# Minibinder design review: intraflagellar transport 25

The target was intraflagellar transport 25.

Target sequence: DTGTFWTTTGMFPQEFIICFHKHVKIEKLVIQSYLVRTLRIEKTMSKEPFGFEQWVEKDLAHTEGQLQNEEIAVSGDGYATYLKFIILSAFDHFASVHSISAEGVTVSSPSQ

Starting binder: MKVYERFLEELKNSKKFKDLGYSAEIIKVEEDEYEGRIRASIEVRLRKGKFQVILYLQLYEDWTEEEIKELVSNVIYFAEYAEEVAKLSQ

Co-folded model of the target and the binder:
């Protein structure tokens, strides 16, 4: 449940992937960012980072000089091994993600 | 040369970038195939004195020199604001 400071520049869309290294059920997701206009989050339960399905897509408000702080409404079941964050567009030539906080529980298998 | 090595070389050789007081190094490289193209996902550490920040960048092996120069330009633009942006988290 930690965030990192990432900055992406230039040619949108830009994406990055977070691996939980285990199966998790996400119950709460909070993102702090800067200059992100449209954010899409995809997730997968695969052992490898493929087979992503769209989970959330949201247009963020421009907050010049302040971090954007968004609590993402969990839709669906929230199961994931990987999350893919896709910055589809930004308000400037760069955008950054300052923290990602995920709360949830580890699961061994959704069927067990 | 790989596209990310060409990018880093051009960034490091830029007088504007050096004048800002930053050094840069690639600390992680992952390559995959995305939509039929070879994509490099890299982490670049920018350092200026005690300050550092990690950039997450994606480049395509088939990029032209113009596309590489555009990314270099954008990185330099960010570098001008990097300390200010980092302070937003404090």
């Amino acid at each position: 449940d930690t965030g990192t400071f990432w900055t992406t520049t230039g040619m949108f869309p830009q994406e990055f992937i977070i691996c939980f290294h285990k199966h998790v059920k996400i119950e709460k997701l909070v993102i702090q960012s800067y200059l992100v206009r449209t954010l899409r989050i995809e997730k997968t339960m695969s052992k490898e980072p493929f087979g992503f399905e769209q989970w959330v897509e949201k247009d963020l408000a421009h907050t010049e000089g302040q971090l954007q702080n968004e609590e993402i409404a969990v839709s669906g079941d929230g199961y994931a091994t990987y999350l893919k964050f896709i910055i589809l567009s930004a308000f400037d030539h760069f955008a950054s993600v300052h923290s990602i906080s995920a709360e949830g529980v580890t699961v061994s298998s959704p069927s067990q | 040369m790989k596209v990310y090595e060409r990018f880093l070389e051009e960034l490091k050789n830029s007088k504007k970038f050096k004048d800002l007081g930053y050094s840069a190094e690639i600390i992680k490289v992952e390559e995959d195939e995305y939509e039929g193209r070879i994509r490099a996902s890299i982490e670049v550490r920018l350092r200026k004195g005690k300050f550092q920040v990690i950039l997450y960048l994606q480049l395509y092996e088939d990029w032209t020199e113009e596309e590489i120069k555009e990314l270099v330009s954008n990185v330099i633009y960010f570098a001008e604001y990097a300390e200010e942006v980092a302070k937003l988290s404090q």

Nothing was measured in a lab: all structures and outcomes here are computed predictions.

## The third strand and third helix

Step 1 was Y56F/A82G. The binder's Y56, on strand 3, lay against target W6 and made a backbone hydrogen bond with target T7; A82, on helix 3, had no consistent contact. The variant was predicted to lose affinity and was dropped. Its placement on the target was uncertain. Glycine may have loosened the helix, or the lost hydroxyl may have mattered.

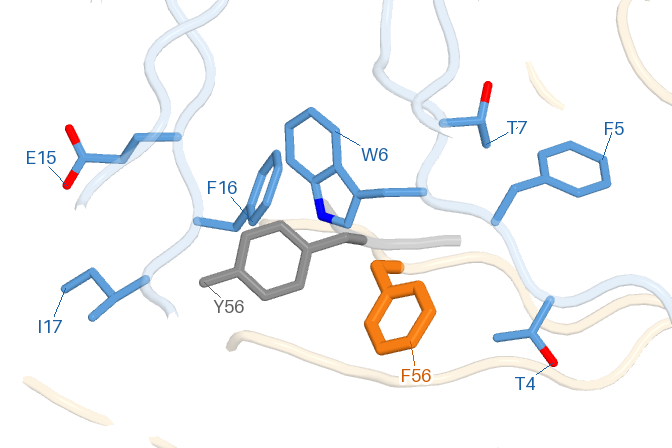
Y56F near target W6 and T7, with the old side chain gray, the new one orange and target residues blue. Only one of the repeated predictions is pictured each time, with dashes for its possible hydrogen bonds; the description keeps to bonds found in a majority of the models.

Step 2 was Q58D/N74F. Q58, on strand 3, grazed target Q14 and E15, while N74, on helix 3, rested against target T9. The modelled binder was comparable to the baseline, which was retained. D58 only brushed Q14, and F74 met target G10 and H93, suggesting room for a ring but no net benefit from the pair.

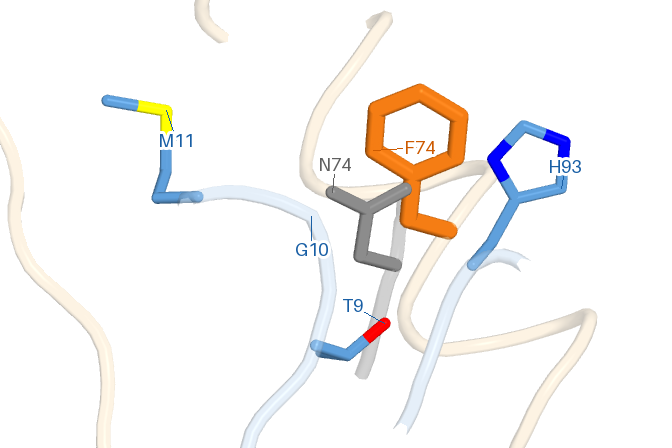
N74F with target T9, G10, M11 and H93.

Step 3, Y77H/F78L, replaced neighboring helix 3 aromatics. Y77 hydrogen-bonded to target D92 and lay against D92, H93 and F94; F78 touched target F5, T7 and F94. Predicted binding decreased, and the pair was discarded. No reliable binding mode emerged. The smaller side chains probably covered the F94 region less well, though either could have been responsible.

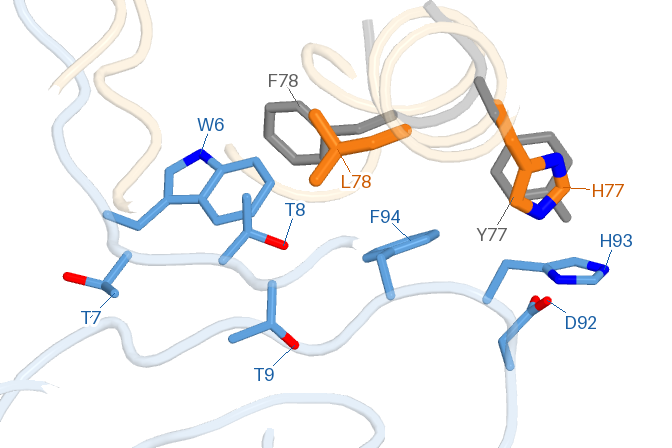
Y77H/F78L with target T7, D92, H93 and F94.

Step 4, Y56H/Q58N, revisited the strand 3 residues facing target W6 and T7 and, loosely, Q14 and E15. Computed binding improved, and this became the baseline. H56 kept the tyrosine's contacts and added a backbone hydrogen bond to target T8, while N58 hydrogen-bonded to Q14. The shorter amide may have suited that gap, and the strand may have seated more closely.

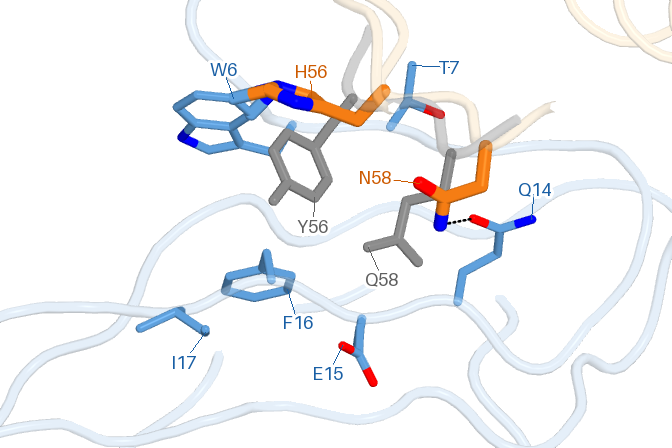
Y56H/Q58N with target W6, T7, Q14 and E15.

## Around target F94 and the strand pairing

Step 5 was Y77E/Y81W. Y77 engaged target D92 through F94, and Y81, a helical turn away, also leaned on F94. According to the prediction, the binder held the target less well, so the baseline stood. The complex could not be modelled reliably. Glutamate would remove a ring and put negative charge beside D92, although tryptophan's bulk might also have interfered.

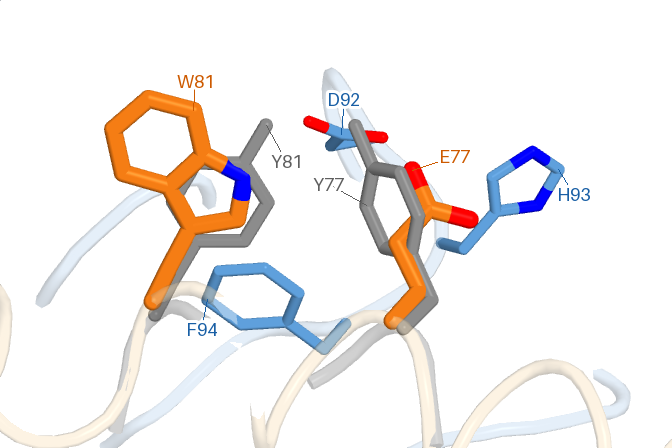
Y77E/Y81W with target D92, H93 and F94.

Step 6 was E70I/Y77N, both on helix 3. E70 skimmed target M11, and Y77 still bonded to D92. The variant was expected to lose a great deal of affinity and was rejected. Its position on the target was unresolved. Asparagine can donate hydrogen bonds but probably lacked tyrosine's reach and flat surface; isoleucine's share is unknown.

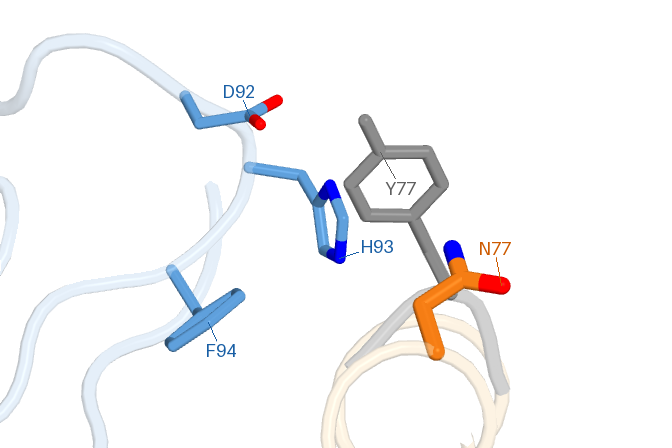
Y77N with target D92, H93 and F94.

Step 7 was E33Y/V53D/H56Y/Y81R. E33, on strand 1, had no regular contact; V53, on strand 3, touched target F5; H56 paired with the target strand; and Y81 touched F94. The modelled binder matched the baseline and was not adopted. Y33 stayed uninvolved, and D53 and R81 made only glancing contacts, perhaps offset as binder N74 bonded to H93 and F78 reached T9. Y56 kept the backbone bond to T8, so that bond did not require histidine.

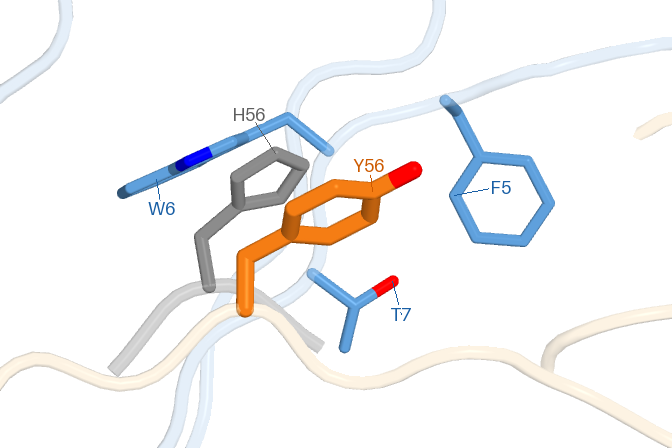
H56Y with target F5, W6 and T7.

Step 8, V85T/A86P, lay late in helix 3. V85 sat against target F5, Y34 and F94, and A86 against F5. Predicted binding fell sharply, and neither change was kept. No dependable pose resulted. Proline likely disrupted the helix, and threonine would bring a hydroxyl into an aromatic patch.

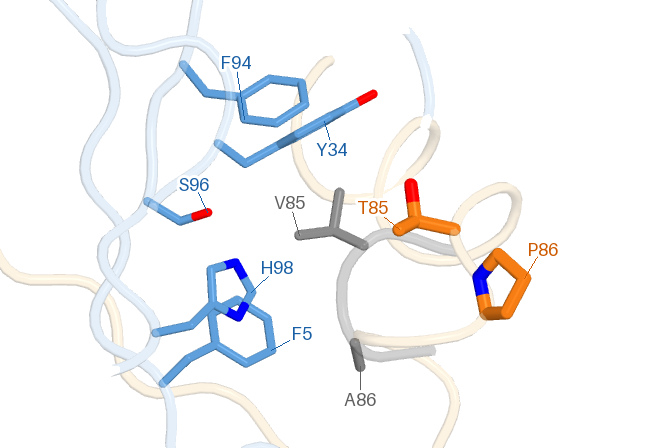
V85T/A86P, laid onto the earlier design's pose, with target F5, Y34 and F94.

Step 9 was E43Q/Q52N/H56F/Y77S. E43, on strand 2, lacked a stable contact, and Q52, on strand 3, brushed target D1 through G3. H56 engaged W6 through T8, and Y77 engaged D92 through F94. Computed binding deteriorated, leaving the baseline in place. Docking was again uncertain. Losing Y77 was a plausible cause, but F56 had also appeared in an earlier weakened variant.

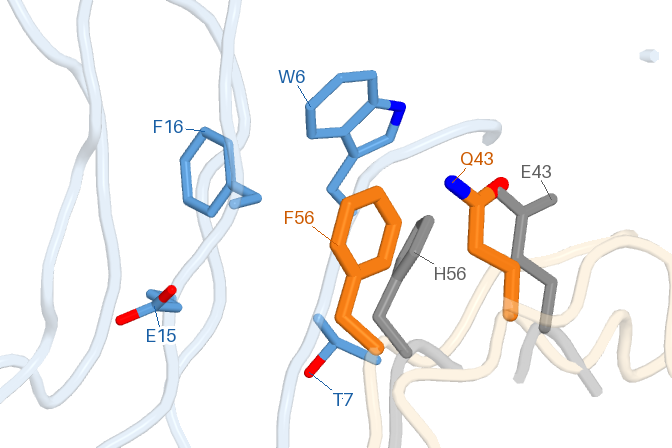
H56F/E43Q with target W6, T7, E15 and F16.

Step 10 was V53T/F78Y/Y81H. V53 touched target F5, F78 spanned F5, T7 and F94, and Y81 met F94. The prediction had this binder holding the target better, and it became the baseline. T53 disengaged, Y78 kept T7 and F94, and H81 kept F94, while binder L55 gained target T8 and T9. Retaining both rings while shifting toward the threonines may have helped; no single change could be credited.

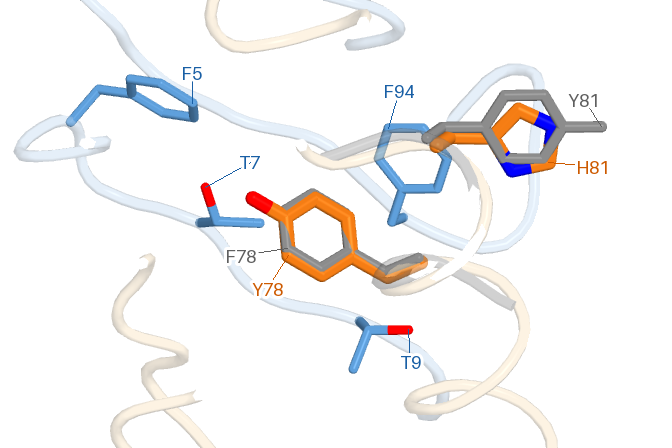
F78Y/Y81H with target F5, T7, T9 and F94.

## From target T7 to M11

Step 11 was I54T/E67Q. I54, on strand 3, grazed target T7, and E67, on helix 3, had no persistent contact in this baseline. The variant gained predicted affinity and was carried forward. T54 remained marginal, but Q67 settled against target M11, possibly because a neutral amide suited methionine better than a charge. Binder Y78 reached T9, and N74 traded a backbone bond with T9 for a bond to the G10 backbone.

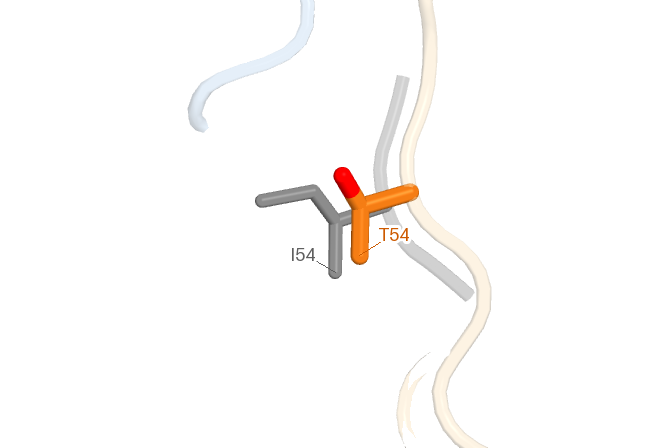
I54T, with no target residue close enough to draw.

Step 12 was L55W/Q90E. L55, on strand 3, lay across target T7, T8 and T9, while the terminal Q90 had no lasting contact. The modelled binder was far weaker than the baseline and was set aside. E90 remained uninvolved. W55 lost T7, and the H56–T8, N74–H93 and Y78–T9 binder–target contacts disappeared. The bulky indole probably wedged the surfaces apart.

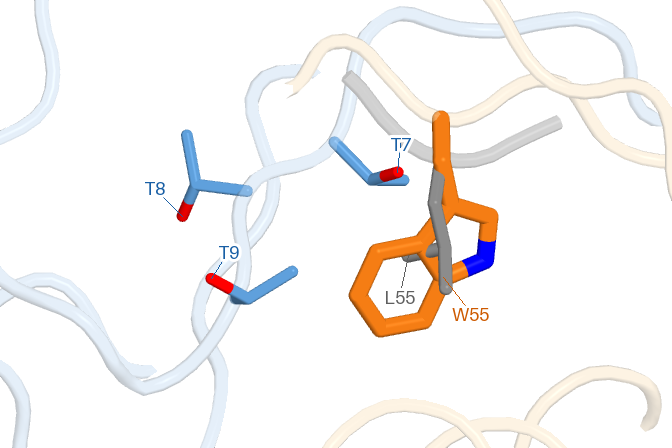
L55W with target T7, T8 and T9.

Step 13 was L57M/Y78V. L57, on strand 3, touched target T9, and Y78 bridged T7, T9 and F94. Predicted binding decreased greatly, so the baseline remained. M57 only skimmed T9 and Q14, and V78 missed T9. Binder L55 and H56 both lost their links to T8, and Q67 left M11. Weaker packing around T9 may have unsettled the strand pairing.

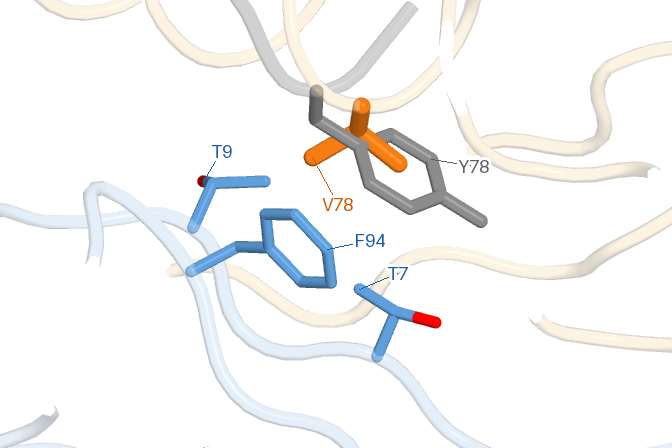
Y78V with target T7, T9 and F94.

## The rim and its neighboring contacts

Step 14 was D32E/S41N/Q52K/D62E. D32 on strand 1, S41 on strand 2 and D62 in a loop made no consistent contacts; Q52 brushed target T2 and G3. Computed binding improved, and the set became the baseline. None of the new residues engaged the target steadily. Binder N58 exchanged its earlier Q14 hydrogen bond for packing there and a bond to the E15 backbone, but contacts did not clearly explain the gain.

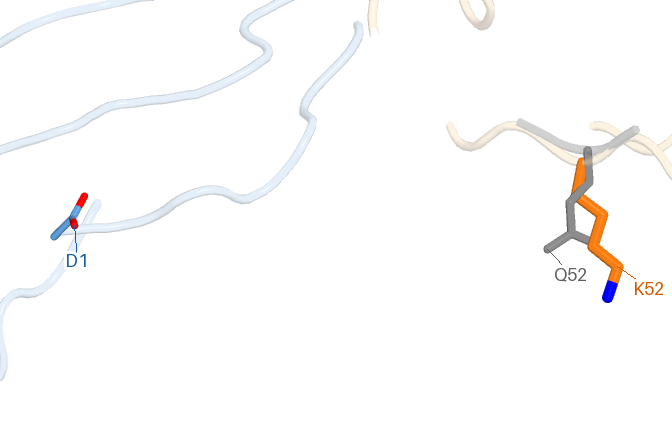
Q52K near target D1.

Step 15 was Y34N/E70M. The binder's own Y34, on strand 1, hydrogen-bonded to target E15, and E70 rested on target M11. According to the prediction, the binder held the target far less well, and it was dropped. N34 lost contact and binder Y78 lost T9, whereas M70 kept M11 and binder L71 joined it. Asparagine was probably too short to reach E15, making it the likelier culprit.

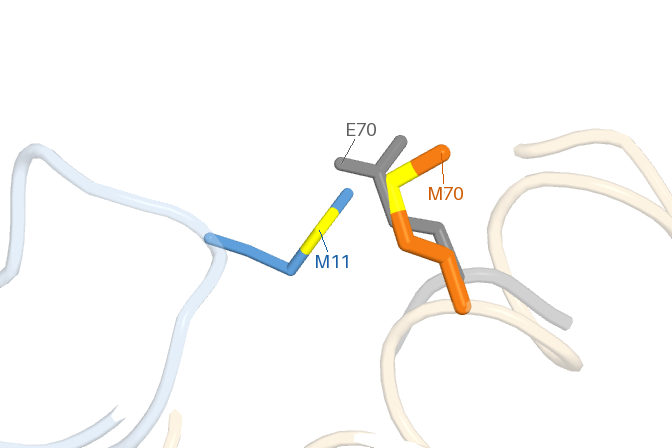
E70M with target M11.

Step 16 was Y78G/S89T. Y78 covered target T7, T9 and F94, and S89, at the end of helix 3, hydrogen-bonded to target H98. The variant was predicted to lose much affinity and was not kept. G78 only grazed F94, and T89 touched target L67 and H98 without the bond. Binder L55 lost T8 and T9, and H56 lost its T8 bond. Removing the ring probably left a cavity, with threonine possibly adding to the loss.

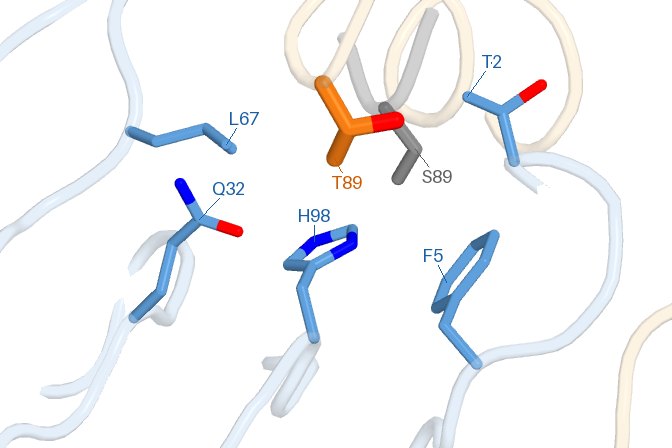
S89T with target L67 and H98.

## What the target favored

The best design came from step 14 and retained the changes from steps 4, 10 and 11. Its predicted binding was far better than the starting binder's, with a confidently modelled interface.

Final binder: MKVYERFLEELKNSKKFKDLGYSAEIIKVEEEEYEGRIRANIEVRLRKGKFKTTLHLNLYEEWTEEQIKELVSNVIYYAEHAEEVAKLSQ

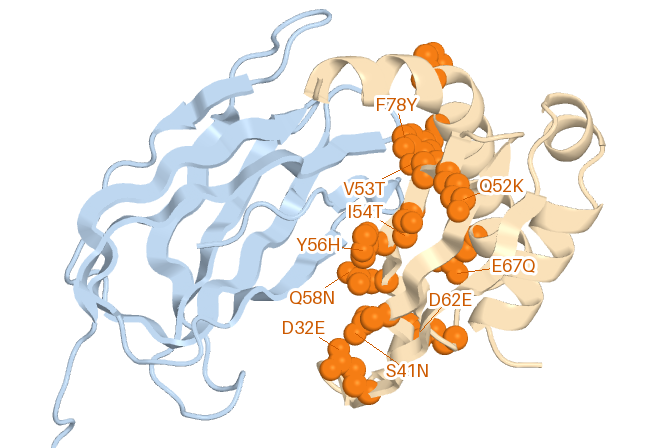
The final complex, with the target pale blue, the binder pale orange and side chains differing from the start as orange spheres.

The predictions favored a binder strand lying along target W6 through T9, with leucines at 55 and 57 and histidine or tyrosine at 56 pairing through its backbone. Nearby, binder N58 met target Q14 and E15, while binder Y34 and R39 supplied a hydrogen bond and a salt bridge to E15.

On helix 3, they favored tyrosine at 77 for target D92 through F94, and an aromatic at 78 over T7, T9 and F94. Every variant replacing Y77 or shrinking 78 fared worse, though always alongside other changes. Position 81 seemed more tolerant, with histidine retained. Binder W63, Q67 and E70 surrounded target M11, and N74 bonded to G10 and H93. Nonpolar V85 and L88 covered the patch around target Y34, and S89 bonded to H98.

With the same caveat about combined changes, the predictions argued against tryptophan at 55, phenylalanine at 56, a short side chain at binder position 34, and proline or glycine within helix 3.